A tryptophan beside an alanine on a short helix gives this binding site a small hydrophobic patch in otherwise highly charged surroundings. The target is a RimM N-terminal domain-containing protein from a Gemmatimonadota bacterium, possibly just one domain of it, and the binder is a nanobody. All structures and binding effects here come from computing and assessing modelled interfaces, not from measurement.

Target sequence: MAREGRDADRYGALAPQEGRRTRQINASARDARRVVGRLRKPHGQHGEVAVFPLVEKPGTVFVPKARLYVLDEDRKVVAGPLVIARRRSYHREWLLGFEGVTSREAVEAWRDQLVAVDE

Starting nanobody: QVQLVESGGALVQPGGSLRLSCAASGFTVIDYRVSWYRQAPGKEREWVAAISRRRGTPSYEDSVKGRFTISRDDARNTVYLQMNSLKPEDTAVYYCARFQGVNDPGALYWGQGTQVTVSS

Structure prediction before any mutation:
């Protein structure tokens, strides 16, 4: 139920005349951050967090040593870089752990925010 | 100095409602994401809801969606949690919290908490 509203409609459907598809042809590729997922709830006690992927091939993005940035809804960086130390897929999400991030409460503070890579 | 003070906790019957307040000082609430957490006896503290900086977009833990509403009064520098259709499992100490800074991810300022008890 909630999934229908999250995958396609909200993140891919910005203002109609400025939708992501239209902006794709105008965007600078190198310095723009690409949103790759949404932080969900923590997993375990050691700072792992479930991330719902917003890209087609998340296994090529959620890799060890990849650098992720936590963004608010205005795309401002509010945490990061977070360096992936551990990763595994789990159903339709990915469980990620980050270097230096060891507490459950830390990762809950990012809940529902976006993660992005530099590209 | 950053301070968060929760209030409004009470004993209520199942199905009842309460509004909690988180009065902030030492910072402006619109400049930070502010969250509510709760901790029931013998359980870990869990995230409940958050309101984004500036825009004030709410987010909620699944078990409270549709029953709880987070909001903010910028003029009073206060964040609220309206809790409706309360259940015994909502019994907990409720805390508001804010990030300390970008360079210290996950470090939080906490309030002292306010007790909510839902019981017949």
């Amino acid at each position: 139920m909630a999934r229908e509203g999250r995958d396609a409609d909200r993140y891919g459907a910005l203002a109609p005349q400025e939708g992501r598809r239209t902006r794709q042809i105008n965007a600078s590729a190198r310095d723009a951050r690409r949103v790759v997922g949404r932080l969900r709830k923590p997993h375990g006690q050691h700072g792992e967090v479930a991330v719902f992927p917003l890209v087609e091939k998340p296994g090529t993005v959620f890799v060890p040593k990849a650098r992720l940035y936590v963004l608010d809804e205005d795309r401002k960086v509010v945490a990061g870089p977070l360096v992936i130390a551990r990763r595994r897929s789990y159903h339709r999400e990915w469980l990620l752990g980050f270097e230096g991030v060891t507490s459950r409460e830390a990762v809950e503070a990012w809940r529902d925010q976006l993660v992005a890579v530099d590209e | 100095q950053v301070q968060l003070v929760e209030s409004g906790g009470a004993l209520v019957q199942p199905g009842g409602s309460l509004r909690l307040s988180c009065a902030a000082s030492g910072f402006t609430v619109i400049d930070y994401r502010v969250s509510w957490y709760r901790q029931a006896p013998g359980k870990e503290r869990e995230w409940v809801a958050a309101i984004s900086r500036r825009r004030g977009t709410p987010s909620y833990e699944d078990s409270v969606k549709g029953r709880f509403t987070i909001s903010r009064d910028d003029a009073r520098n206060t964040v609220y949690l309206q809790m409706n259709s309360l259940k015994p499992e909502d019994t907990a100490v409720y805390y508001c919290a804010r990030f300390q800074g970008v360079n210290d991810p996950g470090a939080l300022y906490w309030g002292q908490g306010t007790q909510v008890t839902v019981s017949s």

Numbering runs sequentially along each chain, not by an antibody scheme. In the starting model, the nanobody's CDR2 faces an acidic stretch of the target, D72, E73 and D74. CDR3 lies against target V78, A79, A109 and W110, R33 in CDR1 reaches target R111 and Q113, and framework aromatics rest on the helix around target E105 and E108. Each step mutates the running best, initially this starting design, and mutated positions always belong to the nanobody.

Step 1 changes R to P at position 33 and F to L at position 99. R33 hydrogen-bonds to target Q113 and the backbone of R111, while F99 in CDR3 sits on target A109 and W110. The modelled interaction gets much weaker, and the nanobody has no reliable placement. Proline cannot donate arginine's hydrogen bonds, which may be the cause, but this pair does not separate the two mutations.

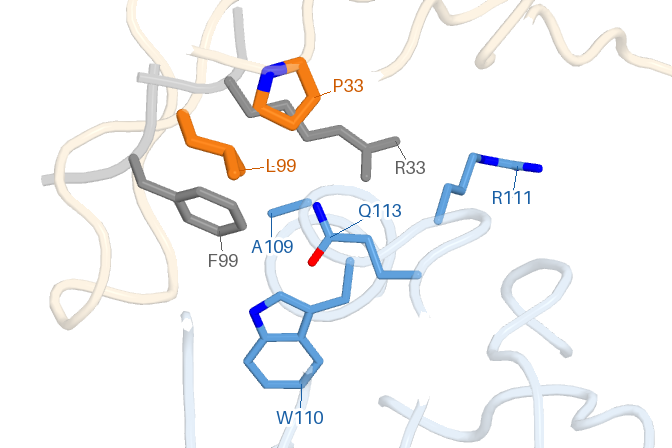
R to P at position 33 and F to L at position 99, with old side chains gray, new ones orange, and target A109, W110, R111 and Q113 blue. The close-ups each come from a single predicted structure, whose polar contacts are dashed; the description keeps to bonds found in a majority of the models.

Step 2 changes N to D at position 103 and A to K at position 107, both in CDR3 and neither in consistent contact with the target. The result is a better predicted binder and becomes the running best. D103 only grazes target G80, and K107 finds no regular partner. Elsewhere, framework R45 now meets target E105 and nanobody R53 gains a salt bridge to target D74, while nanobody R55 stops packing against that aspartate. The benefit may therefore be indirect.

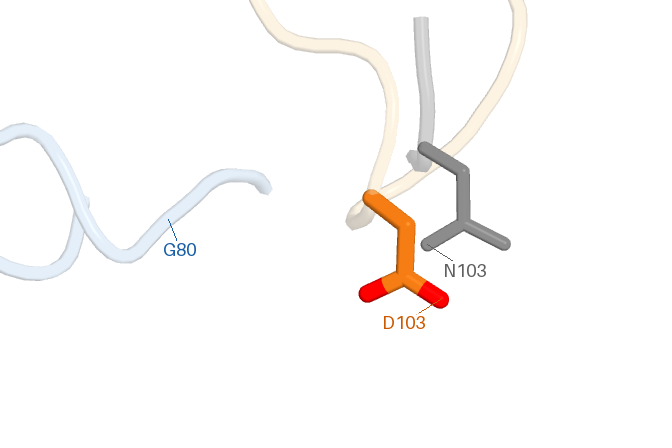
N to D at position 103, shown with target G80.

Step 3 makes F to L at position 99 on its own. In the running best, F99 no longer holds a stable contact with the target. The modelled interaction gets stronger, and the mutation is carried forward. The nanobody shifts, and L99 settles against target A109 and W110. A smaller nonpolar side chain probably fits here more easily than the rigid ring does. This also points to the proline as the problem in step 1.

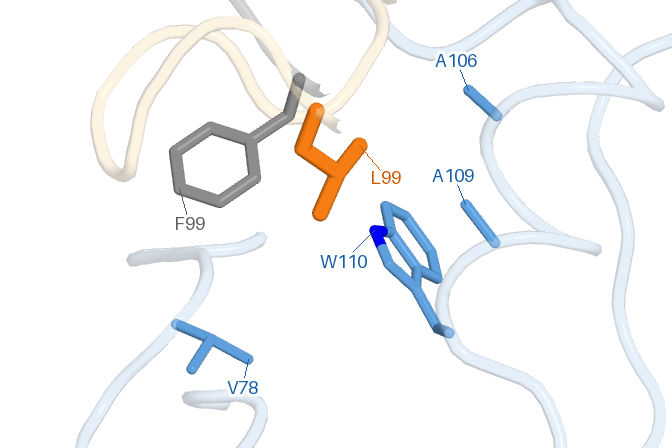
F to L at position 99, with target V78, A106, A109 and W110.

Step 4 combines L to N at position 99 with D to N at position 103. L99 covers target A109 and W110, and D103 brushes target G80. This is a poorer predicted binder, so the running best stays. The pose moves, with N99 only skimming the patch and N103 still marginal at G80. A polar amide may be costly next to a hydrophobic surface, though either mutation could contribute.

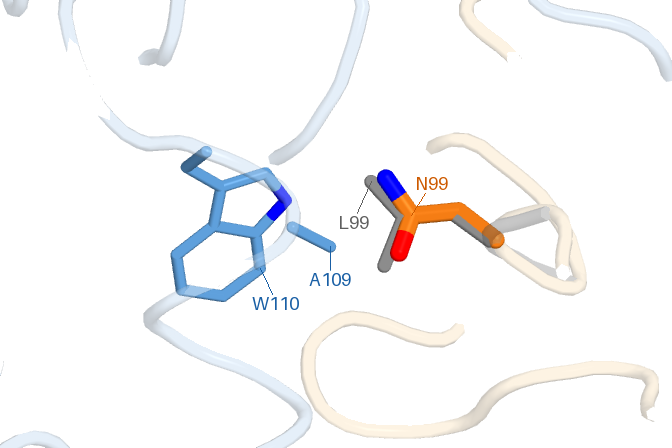
L to N at position 99 beside target A109 and W110, with the old binder laid onto the new pose.

Step 5 changes R to Y at position 53 in CDR2. The arginine forms salt bridges with target D72 and D74 while lying against the similarly charged K76. The modelled interaction becomes far weaker. In a shifted pose, tyrosine rests against D72 and K76 but makes no salt bridge. Any relief from repulsion by the lysine seems to be outweighed by the lost attraction to the aspartates.

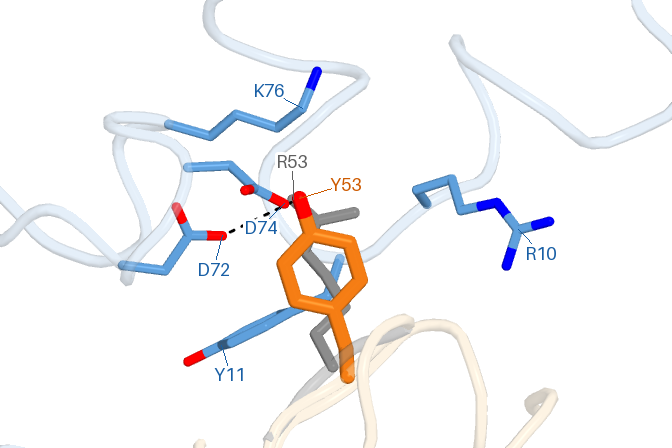
R to Y at position 53 near target D72, D74 and K76, with the old binder laid onto the new pose.

Step 6 takes D to N at position 103 alone, where the aspartate just reaches target G80. Predicted binding is essentially unchanged, and D103 stays. Asparagine makes the same glancing contact. By elimination, the loss in step 4 probably comes from position 99, and the gain in step 2 may owe more to K107, although that mutation is not tested alone.

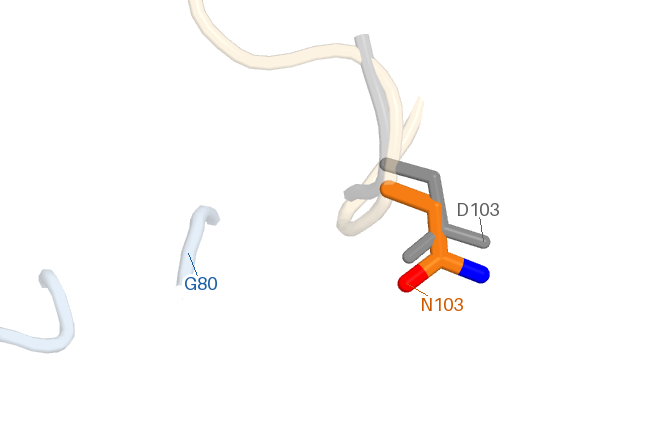
D to N at position 103, shown with target G80.

Step 7 changes L to I at position 108, a CDR3 residue that leans on target E105. The variant is a poorer predicted binder. Isoleucine still touches E105, and nanobody R33 even adds a hydrogen bond to target Q113, so the contacts do not explain the loss. Branching closer to the backbone may suit this loop less well.

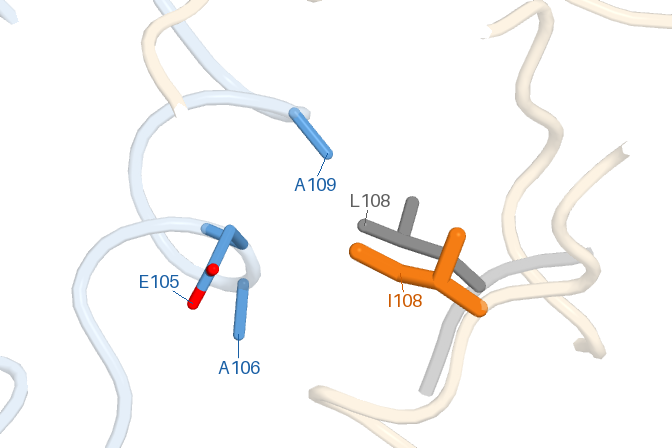
L to I at position 108, with target E105, A106 and A109.

Step 8 pairs P to T at position 58 in CDR2 with D to N at position 104 in CDR3. Neither original residue has a persistent target contact. The modelled interaction weakens. The replacements find no partners either, but hydrogen bonds disappear between nanobody S59 and target D112, and between the backbones of nanobody V102 and target G80. One or both original residues may help hold their neighbours in position.

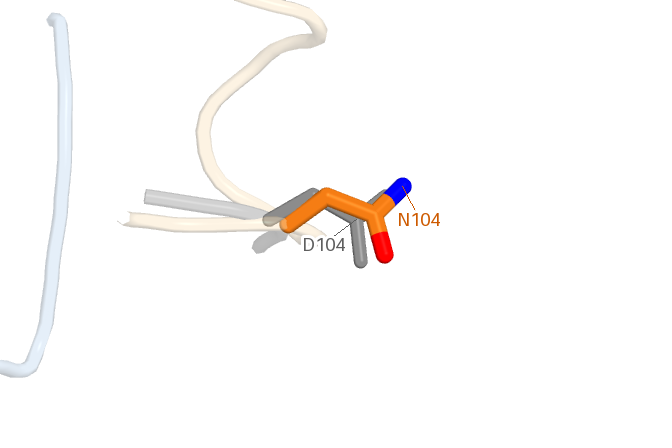
D to N at position 104, with no target residue close enough to draw.

Step 9 changes R to N at position 55 in CDR2, where arginine lies along target E73 and forms a salt bridge with D74. A much poorer predicted binder results. N55 keeps the E73 contact but loses the salt bridge, and nanobody R54 pairs with D74 instead. That substitute appears insufficient, suggesting that reach and positive charge matter at position 55 itself.

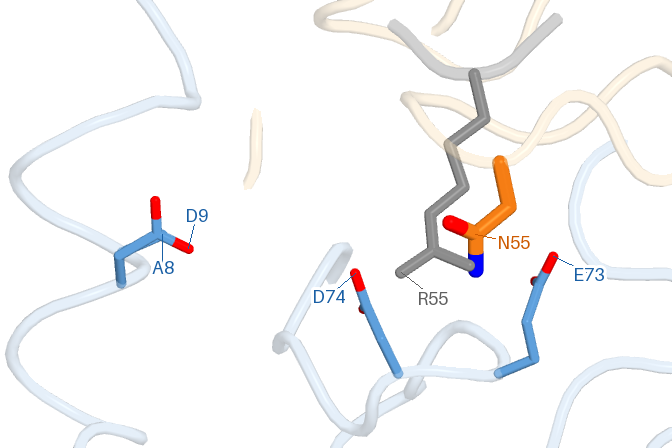
R to N at position 55, with target A8, D9, E73 and D74.

Step 10 changes D to S at position 103, on the fringe of target G80. The modelled interaction stays about as strong, and the running best is retained. Serine has no lasting target contact, and the bond from nanobody S59 to target D112 drops out. With aspartate, asparagine and serine faring alike, this position seems tolerant of small polar residues.

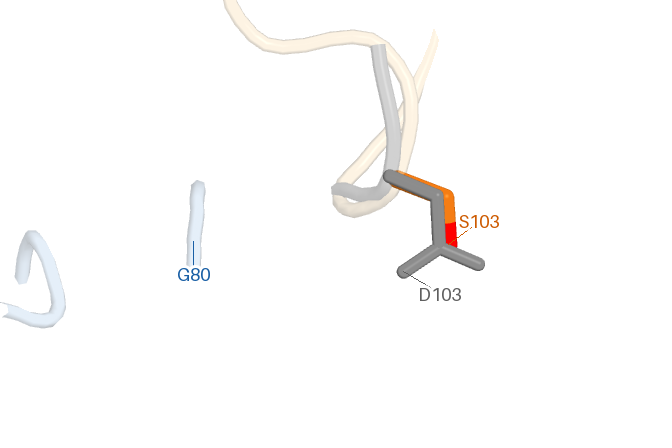
D to S at position 103, shown with target G80.

Step 11 makes R to K at position 33 and V to P at position 102. In the running best, R33 hydrogen-bonds to the target backbone at A109 and R111 and lies against Q113. V102 in CDR3 contacts target V78 and A79 and shares a backbone hydrogen bond with G80. Together the mutations give a poorer predicted binder. K33 keeps the backbone bonds and adds a hydrogen bond to Q113, while P102 keeps V78 and G80 but loses A79. The reduced packing could matter, but neither mutation can be singled out.

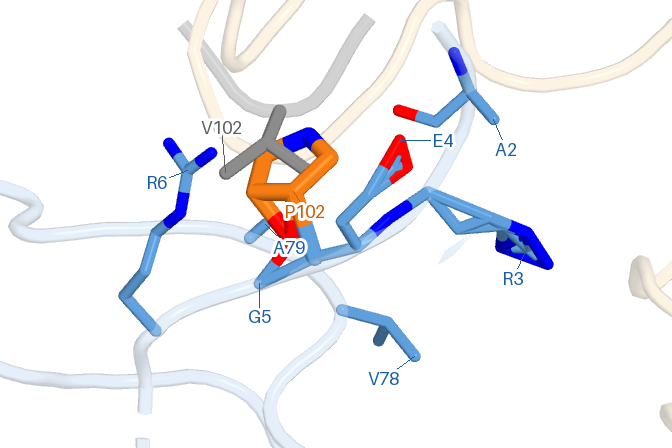
V to P at position 102, with target V78, A79 and the stretch from A2 to R6.

Step 12 changes V to W at position 102 and K to M at position 107. The valine sits on target V78 and A79, and the lysine lightly touches target A106. The modelled interaction is much weaker. W102 keeps V78 and the G80 bond but trades A79 for target Y11, M107 stays peripheral, and nanobody R45 loses its salt bridge to target E105. Excess bulk, the removed positive charge or both could be responsible.

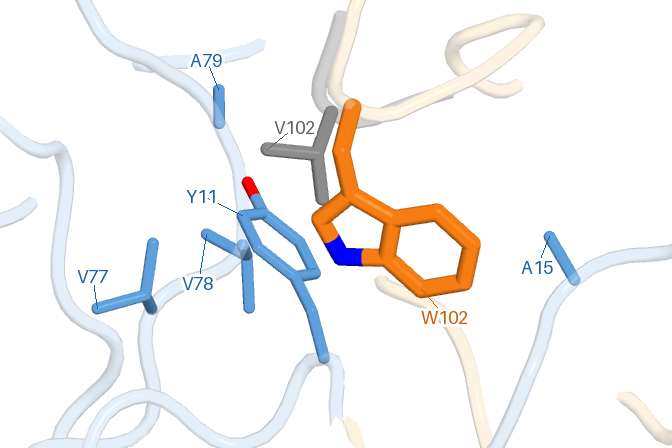
V to W at position 102 near target Y11, V78 and A79, with the old binder laid onto the new pose.

Step 13 changes G to P at position 101, a CDR3 residue in faint contact with target V78. This makes a far poorer predicted binder. Proline has no regular target contact, and the bond from nanobody S59 to target D112 is lost. That bond also vanishes harmlessly in step 10, so a likelier cause is that the loop needs a backbone shape that glycine allows and proline forbids.

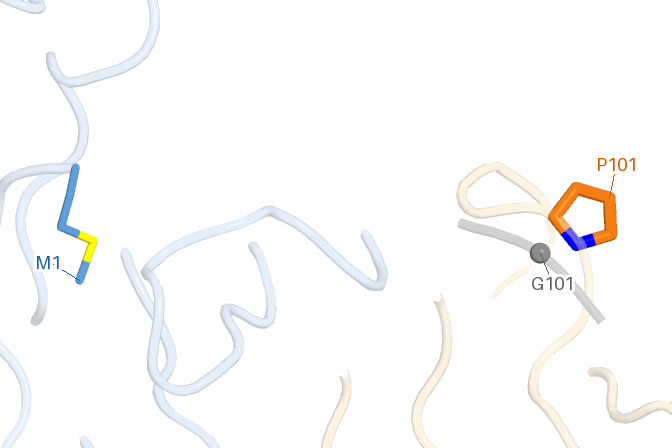
G to P at position 101, shown with target M1.

Step 14 combines R to S at position 33 with S to K at position 52. R33 bonds to the target backbone at A109 and R111, and S52 in CDR2 hydrogen-bonds to target E73. The modelled interaction weakens sharply, leaving no trustworthy pose to inspect. Serine may be too short to replace arginine, and lysine may crowd position 52 despite its complementary charge, but their effects are confounded.

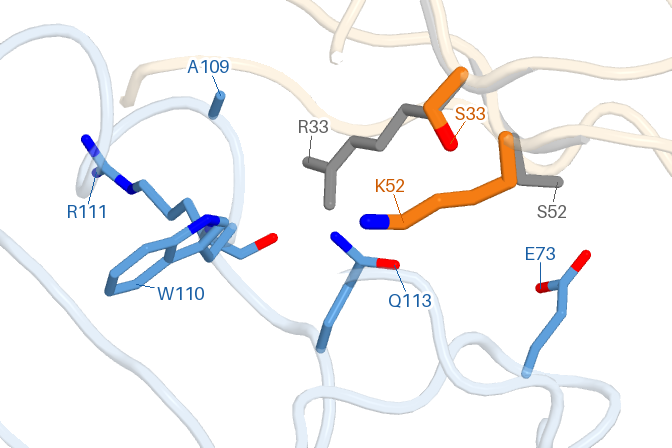
R to S at position 33 and S to K at position 52, laid onto the earlier pose with target E73, A109, W110, R111 and Q113.

Step 15 changes only R to Y at position 33, replacing the side chain that reaches target A109, R111 and Q113. The variant is a much poorer predicted binder, and its placement is uncertain. Here the effect belongs to position 33 alone. Tyrosine's rigid ring and single hydroxyl probably cannot serve the backbone carbonyls as a flexible, positively charged donor does.

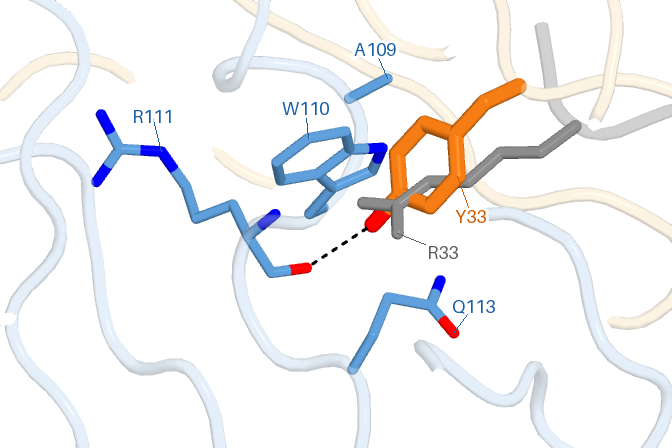
R to Y at position 33, with target A109, W110, R111 and Q113.

Step 16 changes L to P at position 99, where leucine rests on target A109 and W110. Predicted binding holds roughly level, and L99 is kept. Proline makes no sustained target contact and nanobody L108 leaves target E105, while R33 gains a hydrogen bond to target Q113. Leucine's packing thus looks dispensable. Avoiding a bulky ring or a polar amide here may matter more than filling the patch.

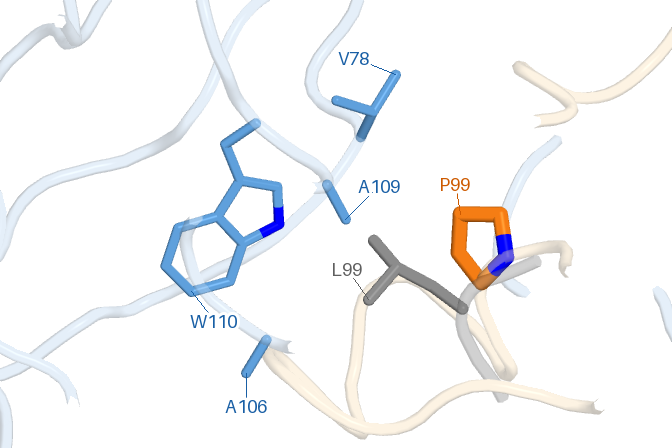
L to P at position 99, with target V78, A106, A109 and W110.

Step 17 makes R to W at position 33 and R to N at position 54. R33 holds the target backbone at A109 and R111, whereas R54 in CDR2 only brushes target D74. The modelled interaction gets far weaker, and no convincing arrangement emerges. The tyrosine result suggests that an aromatic at position 33 is enough to cause this, though position 54 may contribute.

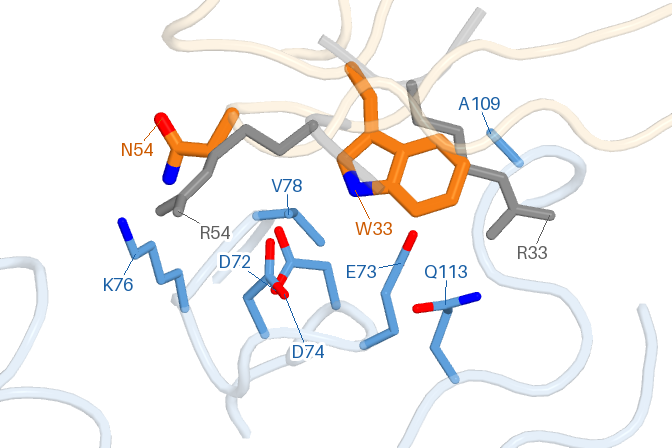
R to W at position 33 and R to N at position 54, with target residues including D72, E73, D74, A109 and Q113.

Step 18 changes V to M at position 102, where valine contacts target V78 and A79 and bonds to the backbone of G80. The design is a poorer predicted binder. Methionine lies on target V77 and V78, giving up A79 and the G80 bond, and nanobody R53 loses its salt bridge to target D74. The longer chain probably seats CDR3 less well against this loop than compact valine does.

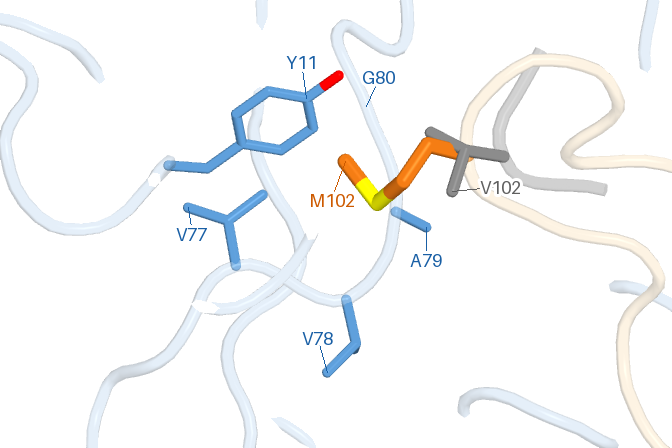
V to M at position 102, with target Y11, V77, V78, A79 and G80.

Step 19 changes R to H at position 53, replacing the arginine that bridges target D72 and D74 next to K76. The modelled interaction comes out much weaker. The pose shifts, histidine touches and hydrogen-bonds to D72, and nanobody R54 picks up D74. Histidine is shorter and mostly neutral, so, like tyrosine, it probably cannot replace a positive charge spanning both aspartates.

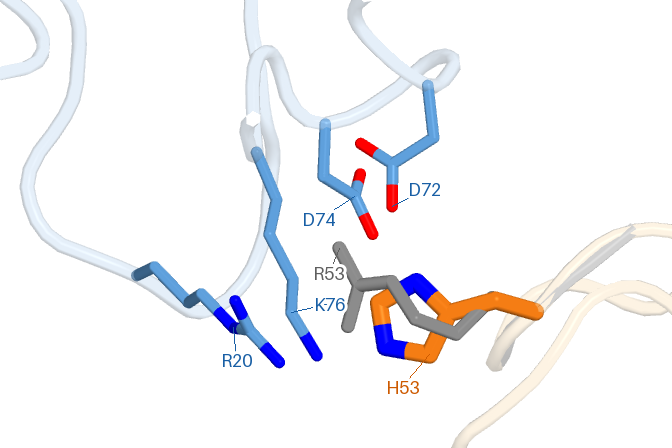
R to H at position 53 near target D72, D74 and K76, with the old binder laid onto the new pose.

The best design overall is the one from step 3, carrying F to L at position 99, N to D at position 103 and A to K at position 107. It is a far better predicted binder than the start, although confidence in its modelled interface is only moderate.

Final nanobody: QVQLVESGGALVQPGGSLRLSCAASGFTVIDYRVSWYRQAPGKEREWVAAISRRRGTPSYEDSVKGRFTISRDDARNTVYLQMNSLKPEDTAVYYCARLQGVDDPGKLYWGQGTQVTVSS

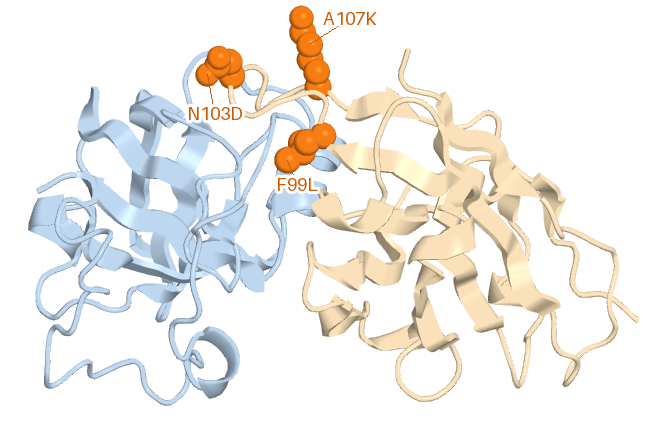
The whole final complex, with the target pale blue, the nanobody pale orange and the side chains that differ from the start as orange spheres.

Against this target, the predictions favor long, positively charged side chains at nanobody positions 33, 53 and 55. R53 and R55 engage the target's acidic stretch from D72 to D74, supported by hydrogen bonds from nanobody S52 and T57, and every replacement tried for those two arginines is very costly. R33 serves the target backbone at A109 and R111. Only the lysine variant preserves those bonds, and even that one, tested with a second mutation, falls behind. Framework Y37, R45, W47 and the nanobody's own W110 line the target helix around E105 and E108, but no mutation tests them.

In CDR3, the predictions favor a modest nonpolar residue at position 99, glycine at 101, compact valine at 102 and leucine at 108. K107 is worth keeping on indirect evidence, while position 103 accepts several small polar residues. The changes to avoid are neutralizing the key arginines, putting an aromatic at 33 or a polar amide at 99, stiffening 101 with proline and enlarging 102. Even residues away from the target deserve care, since changing positions 58 and 104 together weakens the modelled interaction.